Mutating a nanobody against a Francisella Fe(2+)-trafficking protein

The target, a probable Fe(2+)-trafficking protein from Francisella tularensis subsp. holarctica: MTKVFCKKYHQELDAIPFQPLPGELGKKIHNEISNKAWQAWLAHQTILINEYRLNLIEPKAKEFLKEEMYKFLFEGKEEKPEQFSEI

The starting nanobody: QVQLVESGGGLVQAGGSLRLSCAASGATFSLYVMTWFRQAPGKEREFVAAVEVEDGSTTYLPSVKGRFTISRDNAKNTVYLQMSSLKPEDTAVYYCGGIEVLDSDYIVTREYWGQGTQVTVSS

In silico complex, binder last:
Amino acid sequence: MTKVFCKKYHQELDAIPFQPLPGELGKKIHNEISNKAWQAWLAHQTILINEYRLNLIEPKAKEFLKEEMYKFLFEGKEEKPEQFSEI
Amino acid sequence: QVQLVESGGGLVQAGGSLRLSCAASGATFSLYVMTWFRQAPGKEREFVAAVEVEDGSTTYLPSVKGRFTISRDNAKNTVYLQMSSLKPEDTAVYYCGGIEVLDSDYIVTREYWGQGTQVTVSS
Repeated sequence: MTKVFCKKYHQELDAIPFQPLPGELGKKIHNEISNKAWQAWLAHQTILINEYRLNLIEPKAKEFLKEEMYKFLFEGKEEKPEQFSEI
Repeated sequence: QVQLVESGGGLVQAGGSLRLSCAASGATFSLYVMTWFRQAPGKEREFVAAVEVEDGSTTYLPSVKGRFTISRDNAKNTVYLQMSSLKPEDTAVYYCGGIEVLDSDYIVTREYWGQGTQVTVSS
């Protein structure tokens, strides 16, 4: 299996087998993030959506998830969603 | 929503060939990539091949590259896995997968799986 030096876990781990998202962000994730970290993000994304009852049609929910993904994969932090239904 | 149905599995002798099919139905316009994975008993599910829907780019597990070919028939919303030079270690349940992109900013995806088709390669 192809290896990458995973920026989340700071070690060589199995790469994501194909580009996980389209576009430049997808290329960055594919090159810099292990499959283990990506699978952990997908599980975490599900938790965030359910715990904060995010409505995926709303732009603020999408912006929150994008920020949380970047922090989770590259900065190792988790933040609570902003209040987005009225703001 | 997308439904995926595999077919074409079976028993074949080593060195033989099979062609797997995966028919996609439903809201297929939002699919980003279609995949094949396989799982042998007692092992983790293993990536085999992927094809990006929009541009046809393909990716293969190194151990099957040159033996397997993934392709897509746009008119039928069907993805194929042509398997050649089959080996006993290729024995597994083969799963068709699909990734839908739900958001134009590429952040939220949904994963779809078929129920699998058995491929058995005898020595």

The site combined a target loop, P17 to P22, with neighbouring helices. The target's F18 sat among the nanobody's V33, T35, F37, F47, A50, T59 and I99, while Y32 of CDR1 lay along the same loop. CDR3 reached across to the target's Q45, L56, K62, L65, K66 and M69. Numbering is sequential along each chain, not by an antibody scheme.

Nothing was measured: all structures and outcomes here are computed predictions. Each mutant was built on the current lead, the best design so far, and compared with it.

The first mutant was T59N/L102S. T59 in CDR2 touched the target's F18, while L102 in CDR3 had no stable partner. The pair ranked far better and became the current lead. N59 kept the F18 contact, and S102 still had none. CDR3 gained contacts with the target's P22 and L42 and lost M69, so the loop may have settled differently.

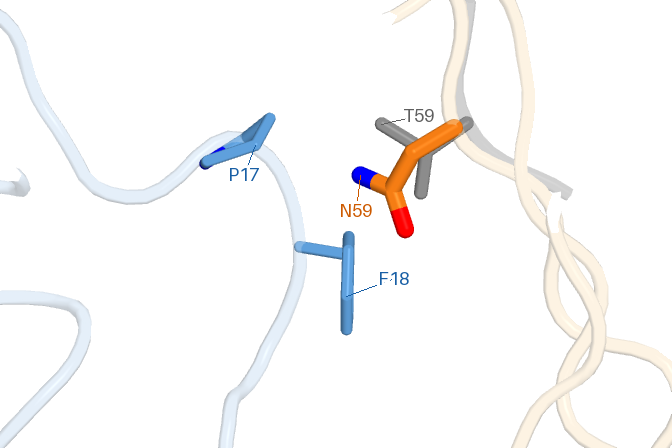
T59N near the target's P17 and F18, with the old side chain gray, the new one orange and target residues blue. Each close-up shows one of several predicted models, with close polar atoms joined by dashes; a bond that most other predictions lack is treated as absent in the text.

I99V/I107V shortened two CDR3 isoleucines, I99 against the target's F18 and I107 against K62 and L65. This was predicted to be severely damaging, and no reliable complex emerged. Either valine may have left a hydrophobic contact underfilled.

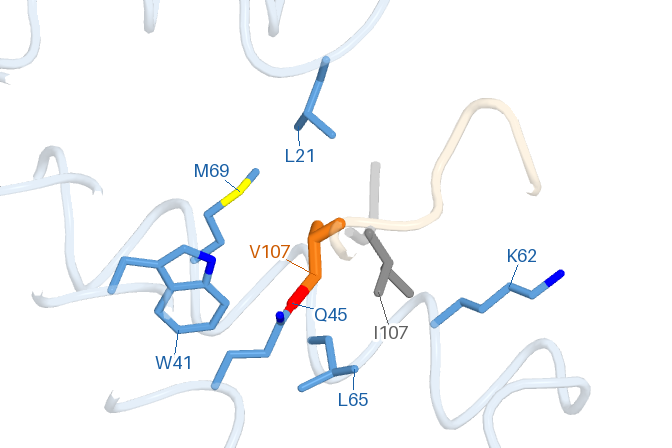
I107V among the target's L21, Q45, K62, L65 and M69.

Y106F/T109G altered Y106, which rested on the target's L25 and K66, and T109, which met L56. The mutant ranked far worse, with no dependable pose. The missing hydroxyl, the missing threonine side chain or a looser backbone could each have been responsible.

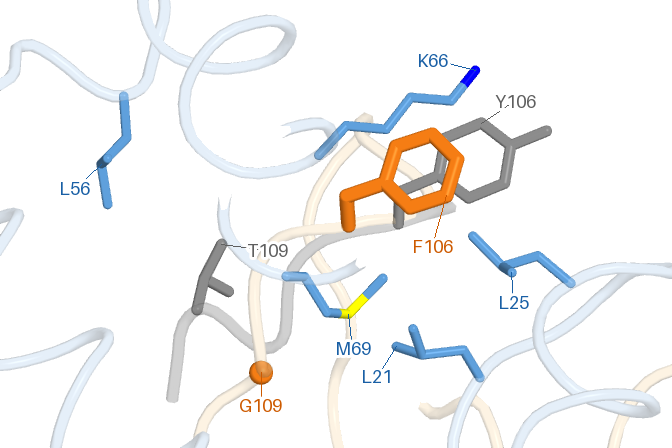
Y106F and T109G with the target's L21, L25, L56, K66 and M69.

In Y32L/N59T, position 59, beside the target's F18, returned to threonine. Y32 had lain against L21 and P22 and hydrogen-bonded to the backbone of Q19 and L21. The mutant was greatly inferior by the score and could not be placed with confidence. Suspicion fell on leucine, whose side chain cannot form hydrogen bonds.

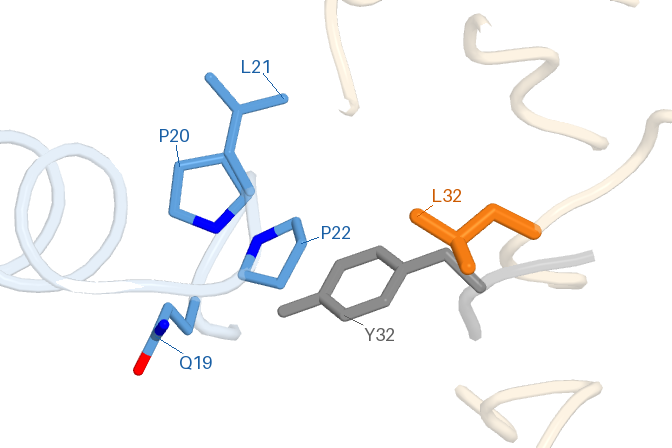
Y32L beside the target's Q19, P20, L21 and P22.

N59F/D103Q replaced N59, next to the target's F18, and D103, which formed a salt bridge with K62. The pair was predicted to be tolerated, with no clear gain. F59 touched Q19 and H30 as well as F18, while Q103 found no lasting partner. Either both mutations mattered little, or a gain offset a loss.

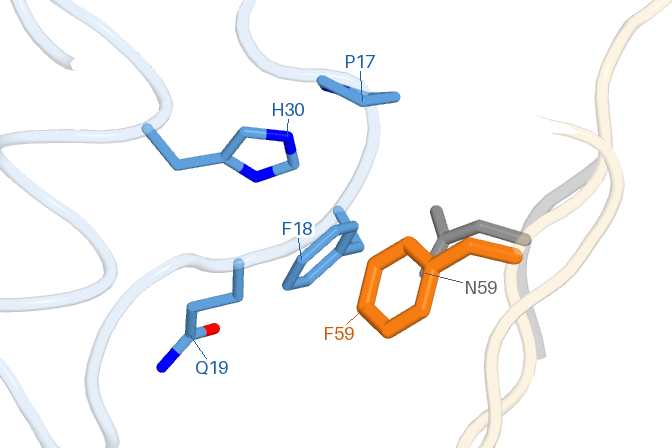
N59F with the target's P17, F18, Q19 and H30.

D103G/V108T removed the same salt bridge and changed V108, which touched the target's L42 and made a backbone hydrogen bond to Q45. The modelled interaction got much weaker. G103 had no regular contact, T108 met L56 instead, and the nanobody's D105 lost P22. Since the previous mutant had coped without the bridge, glycine's flexibility or threonine's polarity seemed likelier causes.

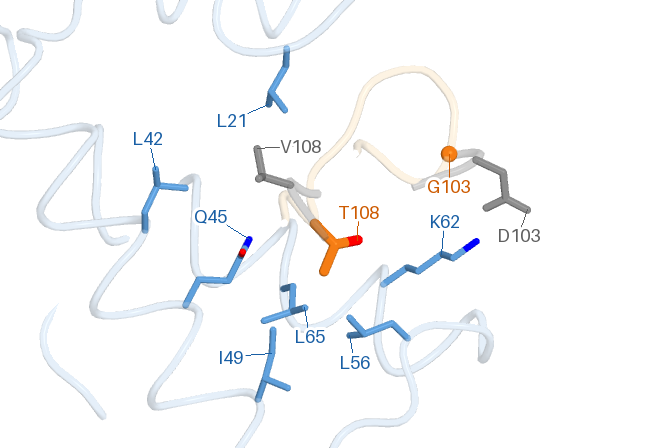
V108T and D103G with the target's L42, Q45, L56, K62 and L65.

I107L came alone, at a residue lying against the target's K62 and L65. It was expected to reduce affinity. Leucine kept L65 but lost K62. The two side chains are the same size, so isoleucine's branching probably fitted this spot better.

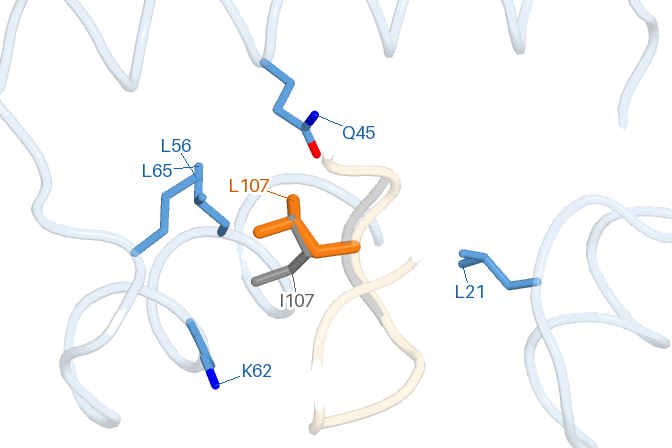
I107L near the target's L21, Q45, L56, K62 and L65.

I99L made the same swap beside the target's F18. It ranked worse. L99 still touched F18, but farther along CDR3, D105 traded the target's P22 for K62, and Y106 picked up P22. A change of shape at the base of the loop may have disturbed its tip.

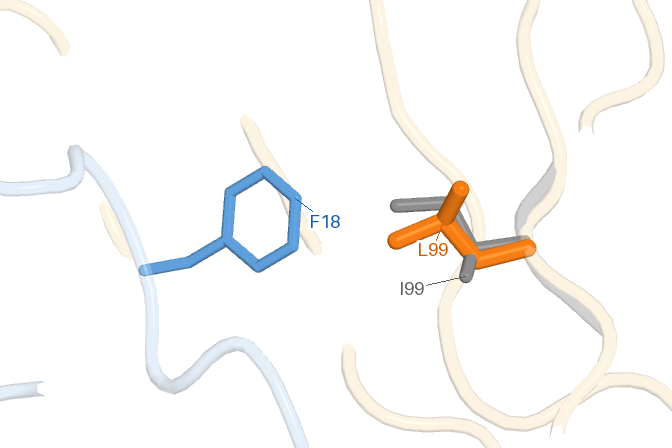
I99L against the target's F18.

E111Q neutralised a CDR3 residue that only grazed the target's L42. The ranking was essentially unchanged, and the current lead stayed. Q111 was just as peripheral, suggesting that this charge contributed little.

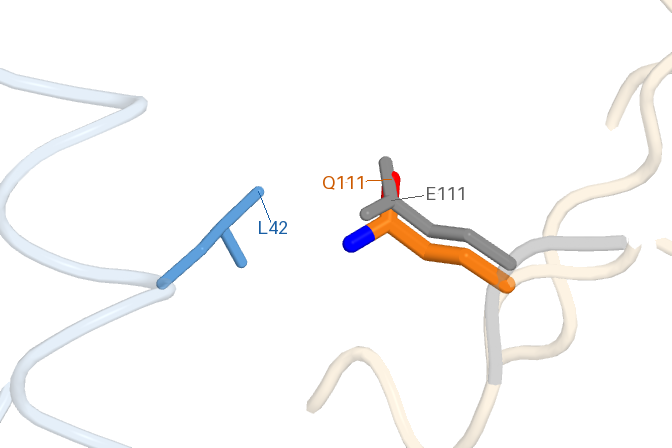
E111Q near the target's L42.

N59T/E111Q combined that mutation at the edge of the target's L42 with a reversal of N59, which touched F18. It came out about level with the current lead, and both contacts persisted. With threonine apparently as good as asparagine, L102S probably drove the first mutant's gain, although direct contacts did not explain why.

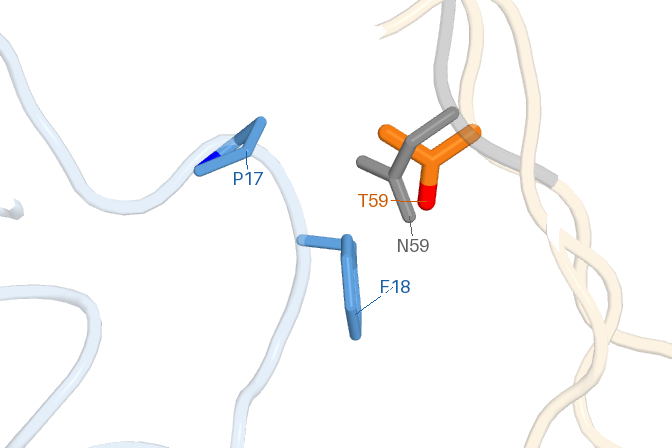
N59T beside the target's P17 and F18.

Y32I changed only the tyrosine that covered the target's L21 and P22 and bonded to the loop's backbone. It was predicted to be highly damaging, leaving no trustworthy pose. Hydrophobic bulk was apparently no substitute for a flat ring with a hydroxyl.

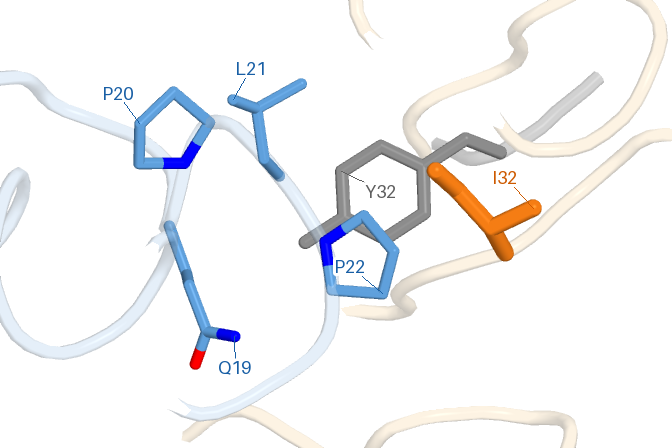
Y32I with the target's Q19, P20, L21 and P22.

N59Y replaced the asparagine whose only partner was the target's F18. It was expected to enhance affinity and became the current lead. Y59 touched both F18 and H30, so a larger aromatic surface may have helped. Phenylalanine had reached H30 too, without a net gain, perhaps because it lacked the hydroxyl or came with D103Q.

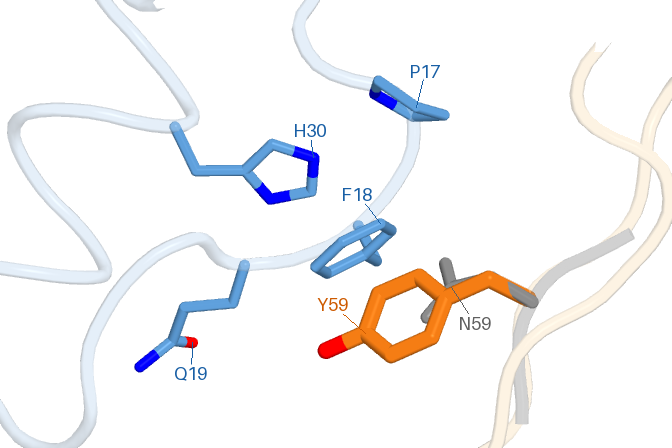
N59Y with the target's P17, F18, Q19 and H30.

Y32Q/Y59P exchanged two tyrosines, Y32 on the target's Q19, L21 and P22, and Y59 on F18 and H30. It ranked far worse, and the model settled on no convincing complex. Glutamine can form hydrogen bonds but has no ring, and proline may have distorted the strand at the end of CDR2.

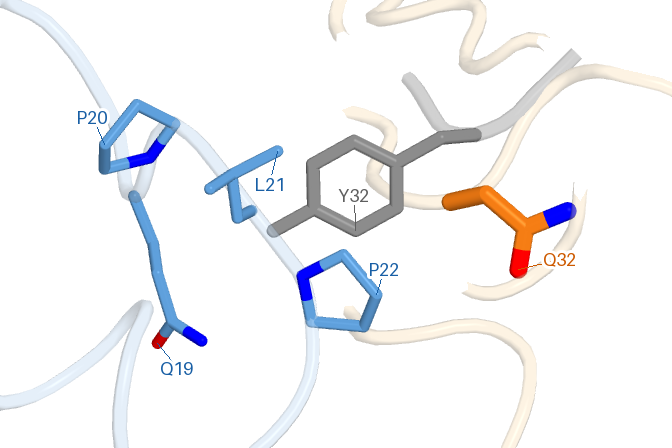
Y32Q beside the target's Q19, P20, L21 and P22.

D105G/Y106R changed neighbours in CDR3, where D105 touched the target's P22 and Y106 lay on L25 and K66. The modelled interaction got stronger, and this mutant took over as the current lead. G105 only brushed L21 and P22. R106 kept both of tyrosine's partners and formed a salt bridge with E63, despite the like charge of K66 nearby. The nanobody's I107 also gained K66, and V108 gained W38. The bridge may have helped, or glycine may have let the loop sit closer, but neither mutation was tried alone.

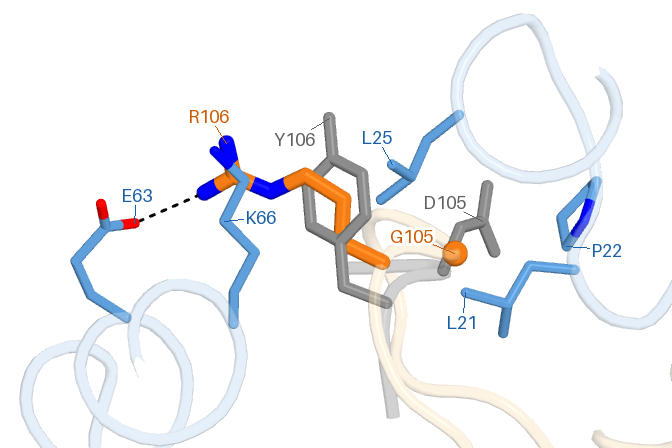
Y106R and D105G with the target's L21, P22, L25, E63 and K66.

I99L/I107Q revisited I99, on the target's F18, and I107, now against K62, L65 and K66. It was far inferior by the score and yielded no credible pose. I99L had already been unfavorable, and a polar amide beside L65 plausibly added to the cost.

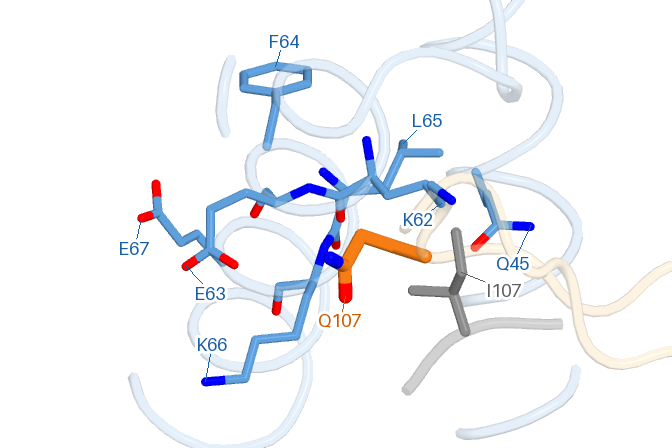
I107Q laid onto the earlier design's pose, with the target's Q45, K62, L65 and K66.

Y32R/T109I replaced Y32, which spanned the target's Q19 to P22, and T109, which touched L56. The prediction was severe damage, with no well-defined complex. Every mutant lacking Y32 had fared this way, so arginine was the likelier cause, though T109I could not be cleared.

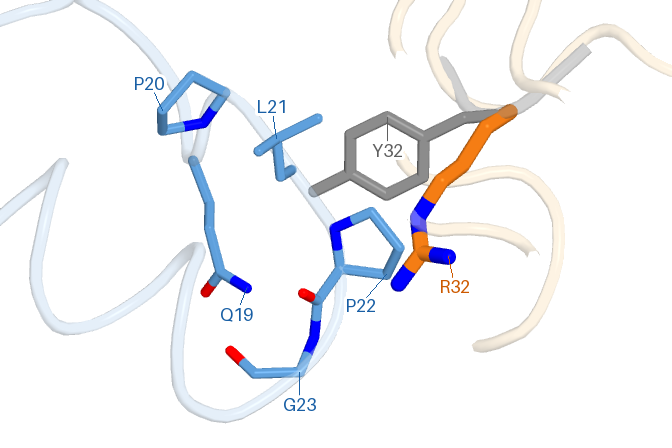
Y32R laid onto the earlier design's pose, with the target's Q19, P20, L21, P22 and G23.

The best design overall carried T59Y/L102S/D105G/Y106R. It ranked far better than the start and had a confidently predicted interface, although Y59's contact with H30 did not recur in its final model.

Its sequence: QVQLVESGGGLVQAGGSLRLSCAASGATFSLYVMTWFRQAPGKEREFVAAVEVEDGSTYYLPSVKGRFTISRDNAKNTVYLQMSSLKPEDTAVYYCGGIEVSDSGRIVTREYWGQGTQVTVSS

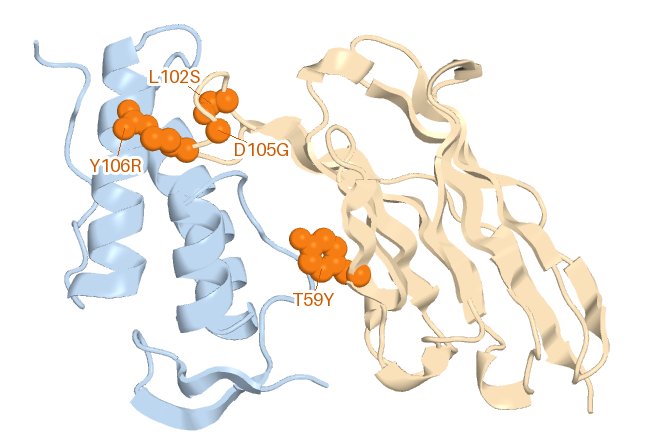
The final complex, with the target pale blue, the nanobody pale orange and side chains that differ from the start as orange spheres.

Against this target, the predictions favor a largely hydrophobic pocket around its F18, built from the nanobody's V33, T35, F47, A50, Y59 and I99. They favor tyrosine at 32, whose ring and hydroxyl suit the target's Q19 to P22 stretch. In CDR3, they favor isoleucine at 107 against the target's L65 and flanking lysines, serine at 102, and glycine at 105 together with arginine at 106, within reach of the target's E63. V108, by the target's W38, L42 and Q45, and T109, by L56, look worth keeping, though they were only changed in pairs. The charge at 111 appears dispensable. What the predictions discourage most clearly is replacing Y32 or reshaping I99 or I107, even to leucine.